The target is a hemerythrin-like domain-containing protein from Desulfovibrionales.

Target sequence: MRMAYLDWDERMGIGHEVIDAQHRQLVVLINDLAEAAERGAERRELGQLIRAFCDYSSEHFSTEQGLMDSRDYPEYFQQVDGHEECSTQALDFYREYINGRDVSLRDFLVFVATWFQEHTMRVDQTLRKYLKKKAASAPATP

Starting nanobody, numbered sequentially along the chain: QVQLVESGGGLVQVGGSLRLSCVVSGSISDLLRIGWYRQAPGKRREMVADIIGESWIRYAGSVKGRFTISRDNAKKTSYLQMNNVKPEDTGVYYCRLLISDSYWGQGTQVTVSS

Structure prediction before any mutation:
């Protein structure tokens, strides 16, 4: 059974060094989970990879949210809601998985891969525009 | 080139039922993630339901228990069965295919009359 893999696409970046590095790492984590699933890795290894995705995406969302000001970023609440959806779905899947429930790792991989593509190629492009506008309106400082 | 064509929209009375269809054509092997969205007059487009992978189905809270999404992979078709419709279900319904890129249909109008 063939699992989906992600290739880095320039549209996944926003031109912010930290965020783009985190996006690349999320691609690595999703692909690591897909590869491990394809080769039939043990549940312990798969569970650790699912947990690694949950932990890293949470860190990434905190970093992105730290770049936003709710008072002047029009898409603030939509983007936070999207982050919470991904985090909730991933953690719920992880909990079901480590408790031995019969849940579909393939469906989870479809979810995180398609979520990541939508998040980076569409949603984060509004953050890119906001950060560019914010930088243009700030005086140069050391 | 991938195309999505919705059909089955129209006028339906409050409490009635309607079934929407979305036929996917073009060079595509799987409907890995297909869903239905709607846009009411003056509102943003919102998710109604989707099927993720083989068996993961989600619904917006406003339609849960009333609408049913399904998929026939052999026919490359998704269906949205709308039961017990309400005036707030009025809008243009779009199907969407999410794979390496996002594809939308042109939409089908659903109008709920009292």
């Amino acid at each position: 059974m063939r699992m989906a893999y992600l290739d880095w696409d320039e549209r996944m970046g926003i031109g912010h060094e930290v965020i783009d590095a985190q996006h690349r790492q999320l691609v690595v984590l999703i692909n690591d989970l897909a590869e491990a699933a394809e080769r039939g890795a043990e549940r312990r290894e798969l569970g650790q990879l699912i947990r690694a995705f949950c932990d890293y995406s949470s860190e990434h969302f905190s970093t992105e949210q730290g770049l936003m000001d709710s008072r002047d970023y029009p898409e603030y609440f939509q983007q936070v809601d999207g982050h919470e959806e991904c985090s909730t779905q991933a953690l719920d899947f992880y909990r079901e998985y480590i408790n031995g429930r019969d849940v579909s790792l393939r469906d989870f991989l479809v979810f995180v891969a398609t979520w990541f593509q939508e998040h980076t190629m569409r949603v984060d492009q509004t953050l890119r525009k906001y950060l560019k506008k914010k930088a243009a309106s700030a005086p140069a400082t050391p | 080139q991938v195309q999505l064509v919705e059909s089955g929209g129209g006028l339906v009375q409050v409490g009635g039922s309607l079934r929407l269809s979305c036929v996917v054509s073009g060079s595509i092997s799987d409907l890995l993630r297909i869903g239905w969205y709607r846009q009411a007059p003056g509102k943003r487009r919102e998710m109604v339901a989707d099927i993720i992978g083989e068996s993961w189905i989600r619904y917006a809270g406003s339609v849960k228990g009333r609408f049913t999404i399904s998929r026939d992979n052999a026919k490359k078709t998704s269906y949205l069965q709308m039961n017990n419709v309400k005036p707030e279900d009025t809008g243009v319904y779009y199907c969407r295919l999410l794979i390496s890129d996002s594809y939308w249909g042109q939409g089908t109008q659903v109008t709920v009359s009292s």

Every structure and binding outcome here is a computed prediction, with no affinity measurement behind it.

## Mutant 1

What does E54D/I99V/D101E do to the starting binder?

Prediction: It is expected to enhance affinity, and becomes the incumbent, the design to beat. In the binder's CDR2, D54 keeps the salt bridge to target R106 and the backbone hydrogen bond to target D107, though its charge now lies near that of D107. In CDR3, V99 grazes target T114 and Q117 as isoleucine did, and E101 keeps the salt bridge to target R11. Binder S102 gains a hydrogen bond to target E118. That bond may explain the gain, but no single swap can be credited.

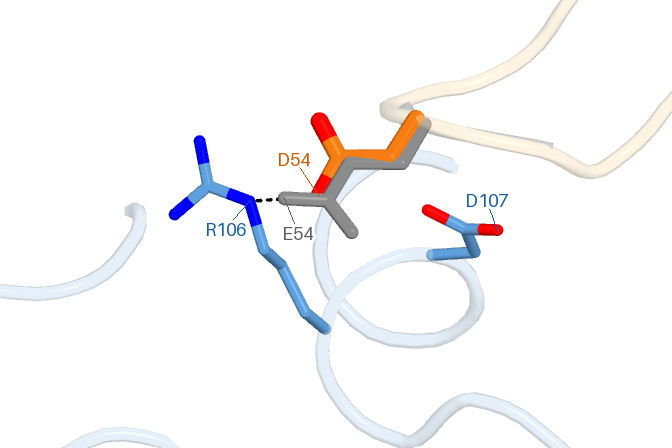
The E54D swap with target R106 and D107, showing the old side chain in gray, the new one in orange and target residues in blue. Dashes in these pictures mark polar contacts in a single prediction; the discussion ignores those that don't recur across predictions.

## Mutant 2

How does R58Y/V99I compare?

Prediction: This pair is predicted to improve binding and is carried forward. In CDR2, R58 formed a salt bridge with target E85. Tyrosine instead rests against target Q89 and D92 and hydrogen-bonds to D92, while the restored I99 remains peripheral.

Elsewhere on the binder, R33 gains a hydrogen bond to the backbone of target F111. Framework Y37 now hydrogen-bonds to E85, and framework R44 leaves target Q78 and forms a salt bridge with target D81. Tyrosine, offering both a flat ring and a hydroxyl, is the likelier cause, though it is not tested alone.

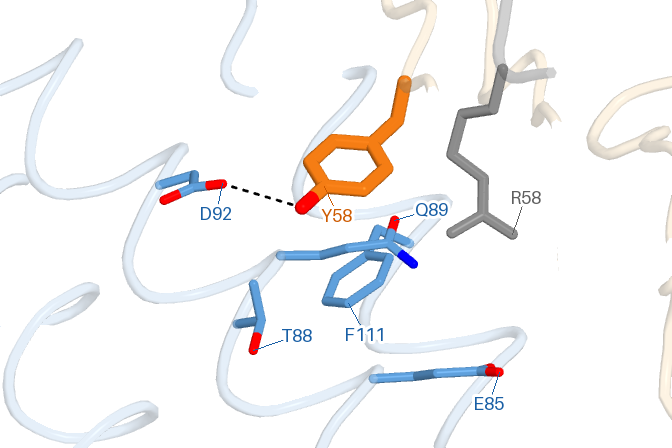
The R58Y swap with target E85, T88, Q89, D92 and F111.

## Mutant 3

What if D54E alone restores the original glutamate?

Prediction: The mutant is predicted to bind far better and takes over as incumbent. Binder E54 retains the backbone hydrogen bond to target D107, while both the salt bridge to target R106 and the close approach to D107's negative charge disappear. The longer side chain plausibly relieves repulsion, although the contacts hardly explain so large a gain. In hindsight, mutant 1 may have advanced despite its aspartate.

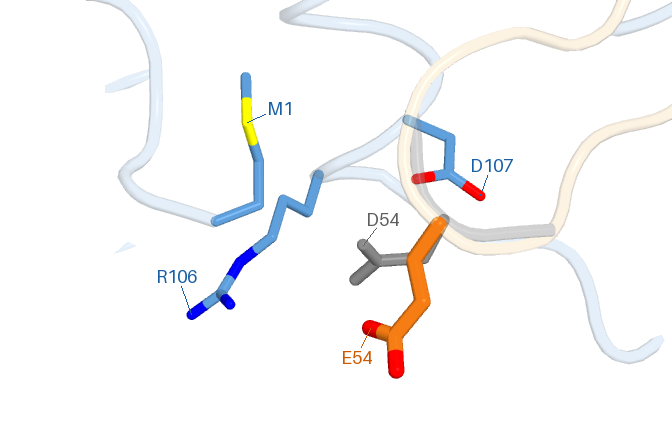
The D54E swap with target M1, R106 and D107.

## Mutant 4

Does I99T, in CDR3, make a difference?

Prediction: It is computed to be unfavorable, so I99 stays. Isoleucine only brushed target T114 and Q117, and threonine brushes just T114. Binder S100 gains contact with Q117, but binder L32 loses target V110 and binder S102 loses its backbone hydrogen bond to target E118. Since valine appeared in an earlier incumbent, a branched, nonpolar side chain here may help position the loop.

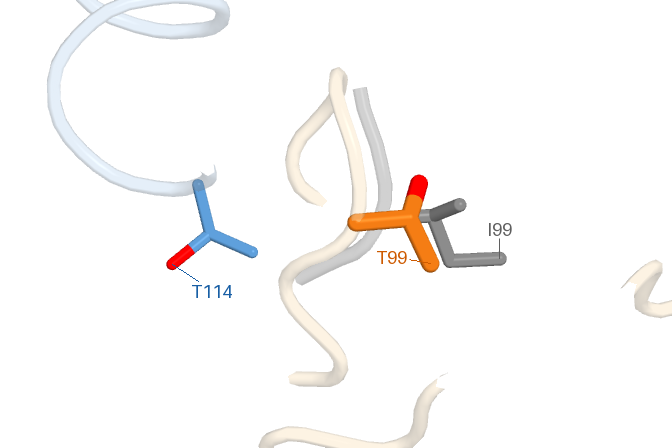
The I99T swap with target T114.

## Mutant 5

What follows from R33Q/D50E?

Prediction: Affinity is expected to fall sharply, with no reliable bound arrangement emerging. In the incumbent, R33 of CDR1 lies against target F111 and hydrogen-bonds to its backbone and to target T114, whereas D50 of CDR2 just grazes target Q89. Glutamine is shorter than arginine and uncharged, so it may fail to make the same bonds. The longer acid at position 50 could also contribute.

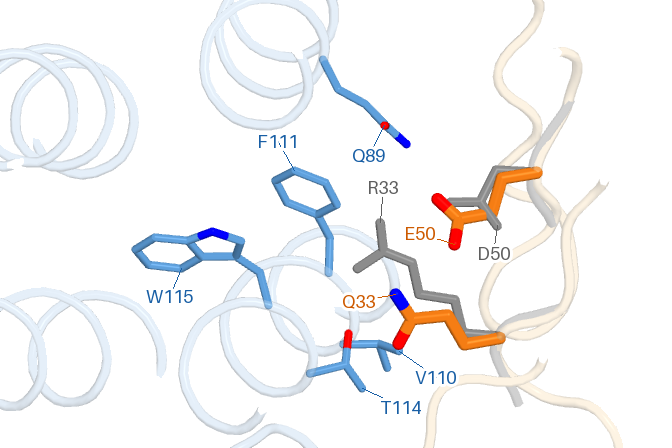
R33Q/D50E laid onto the incumbent's pose, with target Q89, V110, F111, T114 and W115.

## Mutant 6

How does the binder fare with R33F/I52N?

Prediction: These swaps are predicted to impair binding severely, and the mutant cannot be placed on the target with confidence. Phenylalanine could lie against target F111, but its ring cannot donate arginine's hydrogen bonds. In CDR2, asparagine puts a polar amide where I52 covered target V110 and F111. Either change could be responsible.

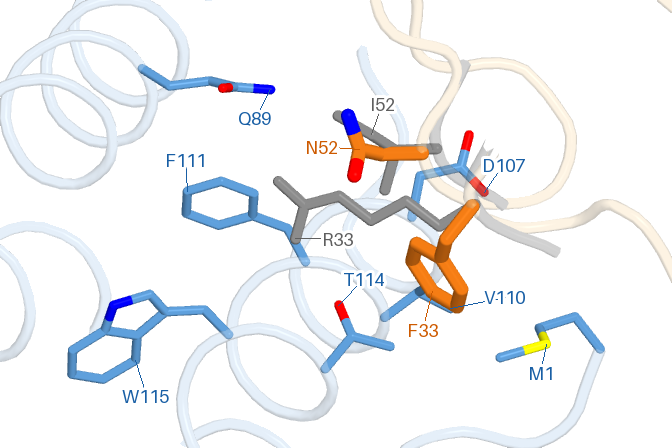
R33F/I52N laid onto the incumbent's pose, with target residues including V110, F111 and T114.

## Mutant 7

Where does W56F/Y58R lead?

Prediction: The pair is computed to be strongly unfavorable, leaving the binding geometry uncertain. The incumbent's W56, in CDR2, nestles among target Q89, F93, D107, F108 and F111, with a backbone hydrogen bond to D107. Phenylalanine is aromatic too, but may be too small to fill this largely hydrophobic site. Arginine at 58 also removes the ring and hydroxyl that met target Q89 and D92, so the two effects cannot be separated.

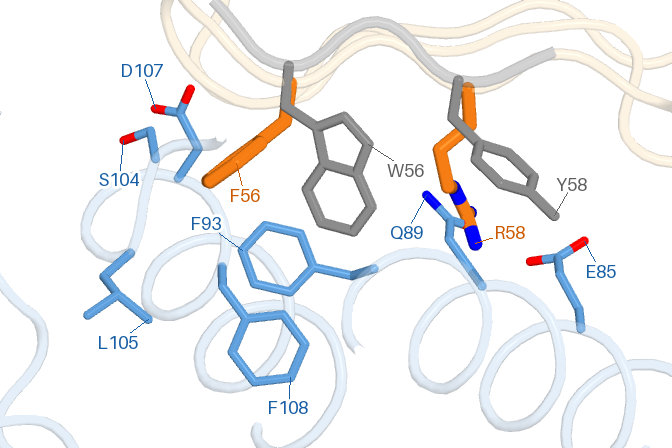
W56F/Y58R laid onto the incumbent's pose, with target residues including E85, Q89, F93 and F108.

## Mutant 8

What happens with R33A by itself?

Prediction: This mutant is predicted to bind far worse, and no dependable complex results. A methyl group can neither span the face of target F111 nor supply the hydrogen bonds to its backbone and to target T114. Because the swap stands alone, it shows that the modelled interface depends on binder R33, which may also account for mutants 5 and 6.

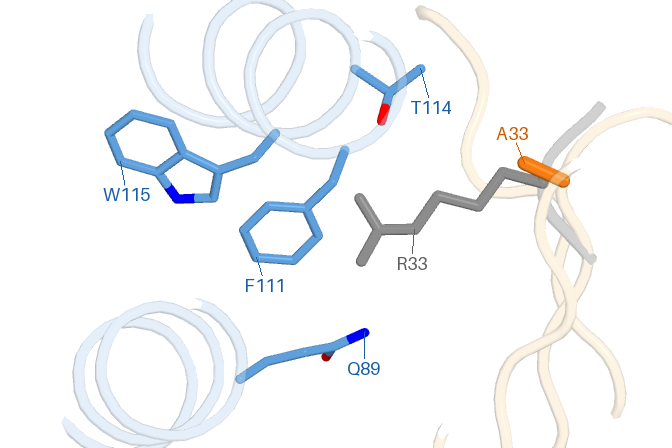
R33A laid onto the incumbent's pose, with target Q89, F111, T114 and W115.

## Mutant 9

And what of R33Y/W56Y/Y58R?

Prediction: The combination is expected to reduce affinity greatly, and its position on the target is unresolved. Tyrosine at binder position 33 offers a hydroxyl, but lacks arginine's charge and flexible reach toward target F111 and T114. At 56 it brings a smaller, more polar ring to target F93 and F108, while R58 gives up the tyrosine that bonded to target D92. Losing R33 might suffice, so little can be concluded about the other swaps.

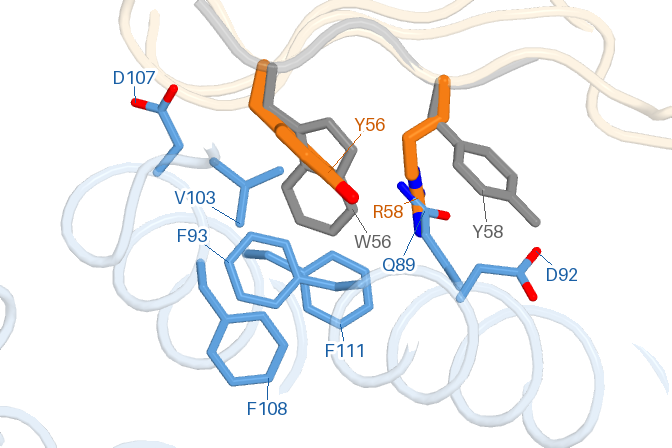
W56Y/Y58R laid onto the incumbent's pose, with target residues including Q89, D92, F93 and F111.

## Mutant 10

What is the effect of I52S/G53S in CDR2?

Prediction: It is predicted to be very harmful, with no trustworthy docking. Serine is too small and polar to replace I52 against target V110 and F111. Binder G53 lay at the edge of contact with target D107 and V110, where an added side chain might crowd the surface or alter the turn. Together with mutant 6, this suggests a need for hydrophobic bulk at 52, though neither isolates it.

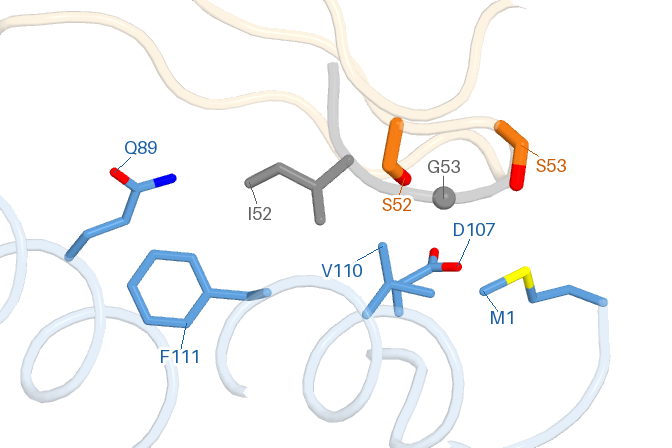
I52S/G53S laid onto the incumbent's pose, with target residues including D107, V110 and F111.

## Mutant 11

How does S55F/S100K turn out?

Prediction: Binding is predicted to be much worse, and the nanobody sits differently. In CDR2, S55 hydrogen-bonded to target D107 through both backbone and side chain, but phenylalanine keeps only the backbone bond. In CDR3, K100 leans on target Q117, where serine only skimmed Q117 and E118. Meanwhile binder L32 loses target V110, and binder Y37 loses target E85. The new contact apparently cannot offset these losses, whichever swap causes the movement.

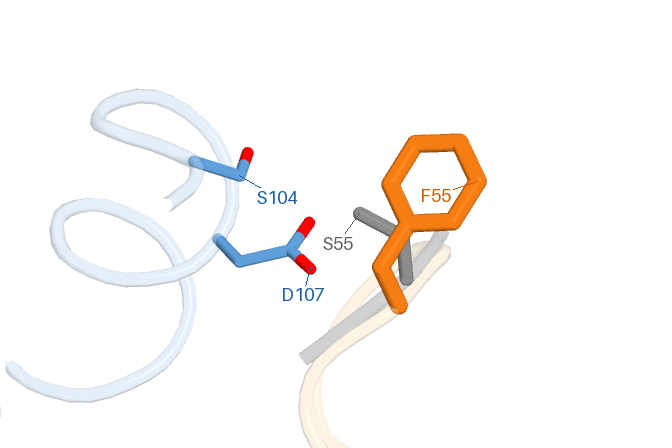
The S55F swap with target S104 and D107.

## Mutant 12

What does L32A/E54D/E101L bring?

Prediction: The trio is computed to be highly unfavorable, and yields no convincing bound structure. Alanine shortens the CDR1 side chain that lay against target V110. Leucine removes the charge from binder position 101, which by now makes only glancing contact with target E118. E54D undoes the large predicted gain of mutant 3, so the other swaps cannot be judged separately.

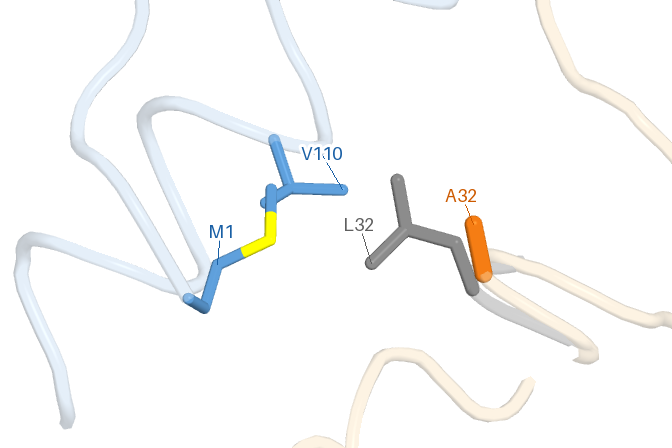
L32A laid onto the incumbent's pose, with target M1 and V110.

## Mutant 13

What should we expect from L32P/S100R/S102M?

Prediction: These swaps are expected to reduce affinity substantially. Binder P32 only grazes target V110, where leucine made firm contact, and R100 is as peripheral as serine was, skimming target Q117. M102 lies against target E118 and R122 but loses the backbone and side-chain hydrogen bonds that serine made to E118. Binder R96 loses its salt bridge to E118 as well. Leaving that carboxylate without these polar partners is a plausible cost, alongside the looser fit at V110.

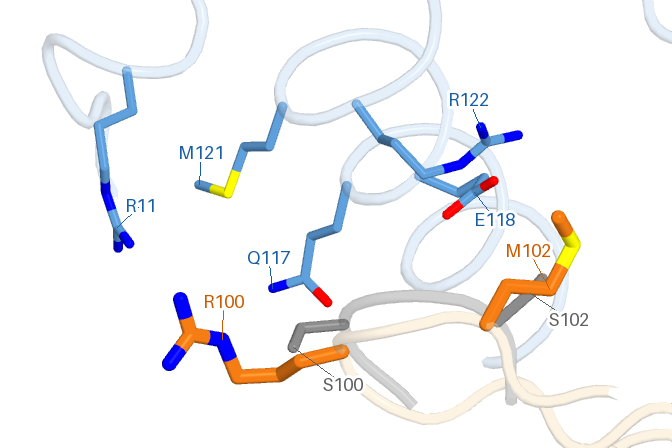
The S102M/S100R swaps with target R11, Q117, E118, M121 and R122.

## Mutant 14

How does Y58R/I99A measure up?

Prediction: It is predicted to impair binding, and the incumbent stands. Binder R58 returns to its salt bridge with target E85, giving up Q89 and D92, while A99 retains only a slight contact with target Q117.

The nanobody moves toward contacts seen at the start: R33 lies against target T114, E101 pairs with target R11, and R96 approaches the like charge of target R122. R33 loses its bond to the target's F111 backbone, and binder Y37 loses E85. This partly reverses mutant 2 and supports tyrosine at 58, although alanine may share the cost.

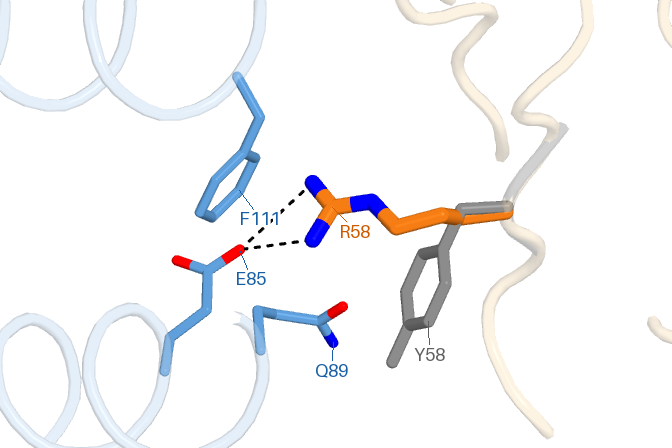
The Y58R swap with target E85, Q89 and F111, with the earlier binder laid onto the new pose.

## Mutant 15

What comes of E54H/W56S?

Prediction: The mutant is predicted to bind far worse and is set aside. Neither new residue keeps a consistent contact with the target. Both positions lose their backbone hydrogen bonds to target D107, and serine vacates tryptophan's site among target F93, F108 and F111. As the binder shifts, its L32 loses target V110 and its R33 loses the hydrogen bonds to F111 and T114. Removing the large ring is the likelier cause, but histidine's share is unknown.

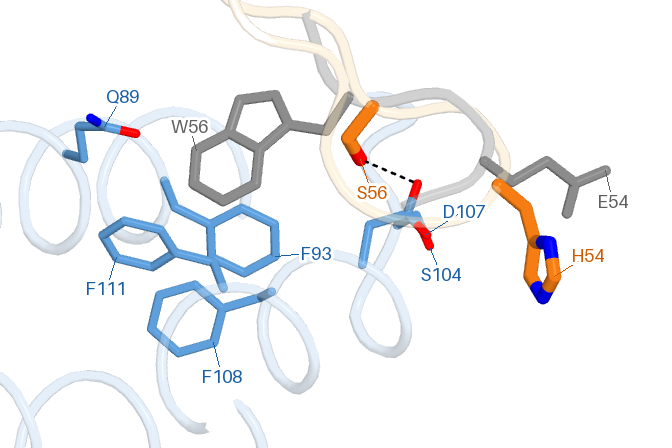
The W56S/E54H swaps with target residues including F93, D107, F108 and F111.

## What this target wants

The best design is mutant 3, which differs from the start only by R58Y/D101E. It is predicted to bind far better than the starting nanobody, with a confidently modelled interface.

Final sequence: QVQLVESGGGLVQVGGSLRLSCVVSGSISDLLRIGWYRQAPGKRREMVADIIGESWIYYAGSVKGRFTISRDNAKKTSYLQMNNVKPEDTGVYYCRLLISESYWGQGTQVTVSS

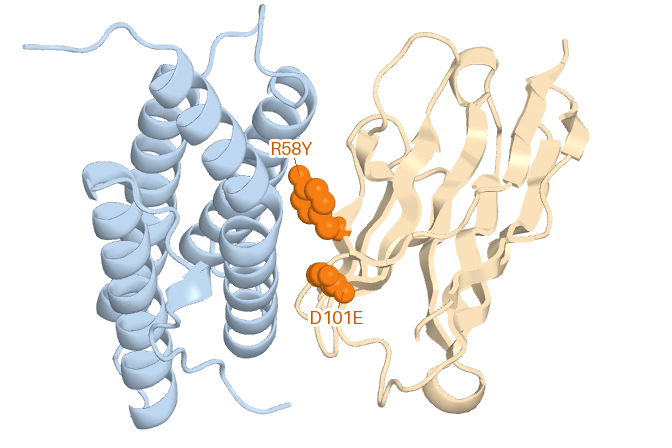
The whole final complex, with the target in pale blue, the binder in pale orange and the side chains that differ from the start as orange spheres.

The predictions favor a binder that covers the hydrophobic helical surface around target F111 and bonds to the acidic residues bordering it. The clearest evidence, from single swaps, supports arginine at binder position 33, reaching F111 and T114, glutamate over aspartate at 54, near D107, and isoleucine over threonine at 99.

Combined swaps suggest keeping the binder's large W56 ring among target F93, F108 and F111, and its aliphatic L32 and I52 against V110. They also favor Y58 at target Q89 and D92, and the small hydroxyl side chains of S55 and S102 at target D107 and E118. Binder Y37, R44, R96 and L98 complete the interface, meeting target F77, D81, E85, T114 and E118, but are never varied.

The predictions argue against replacing binder R33, shrinking the hydrophobic side chains, or trading hydrogen-bonding serines for bulk. They also caution against valuing a salt bridge for its own sake, since the favored design gives up those made by binder positions 54, 58 and 101.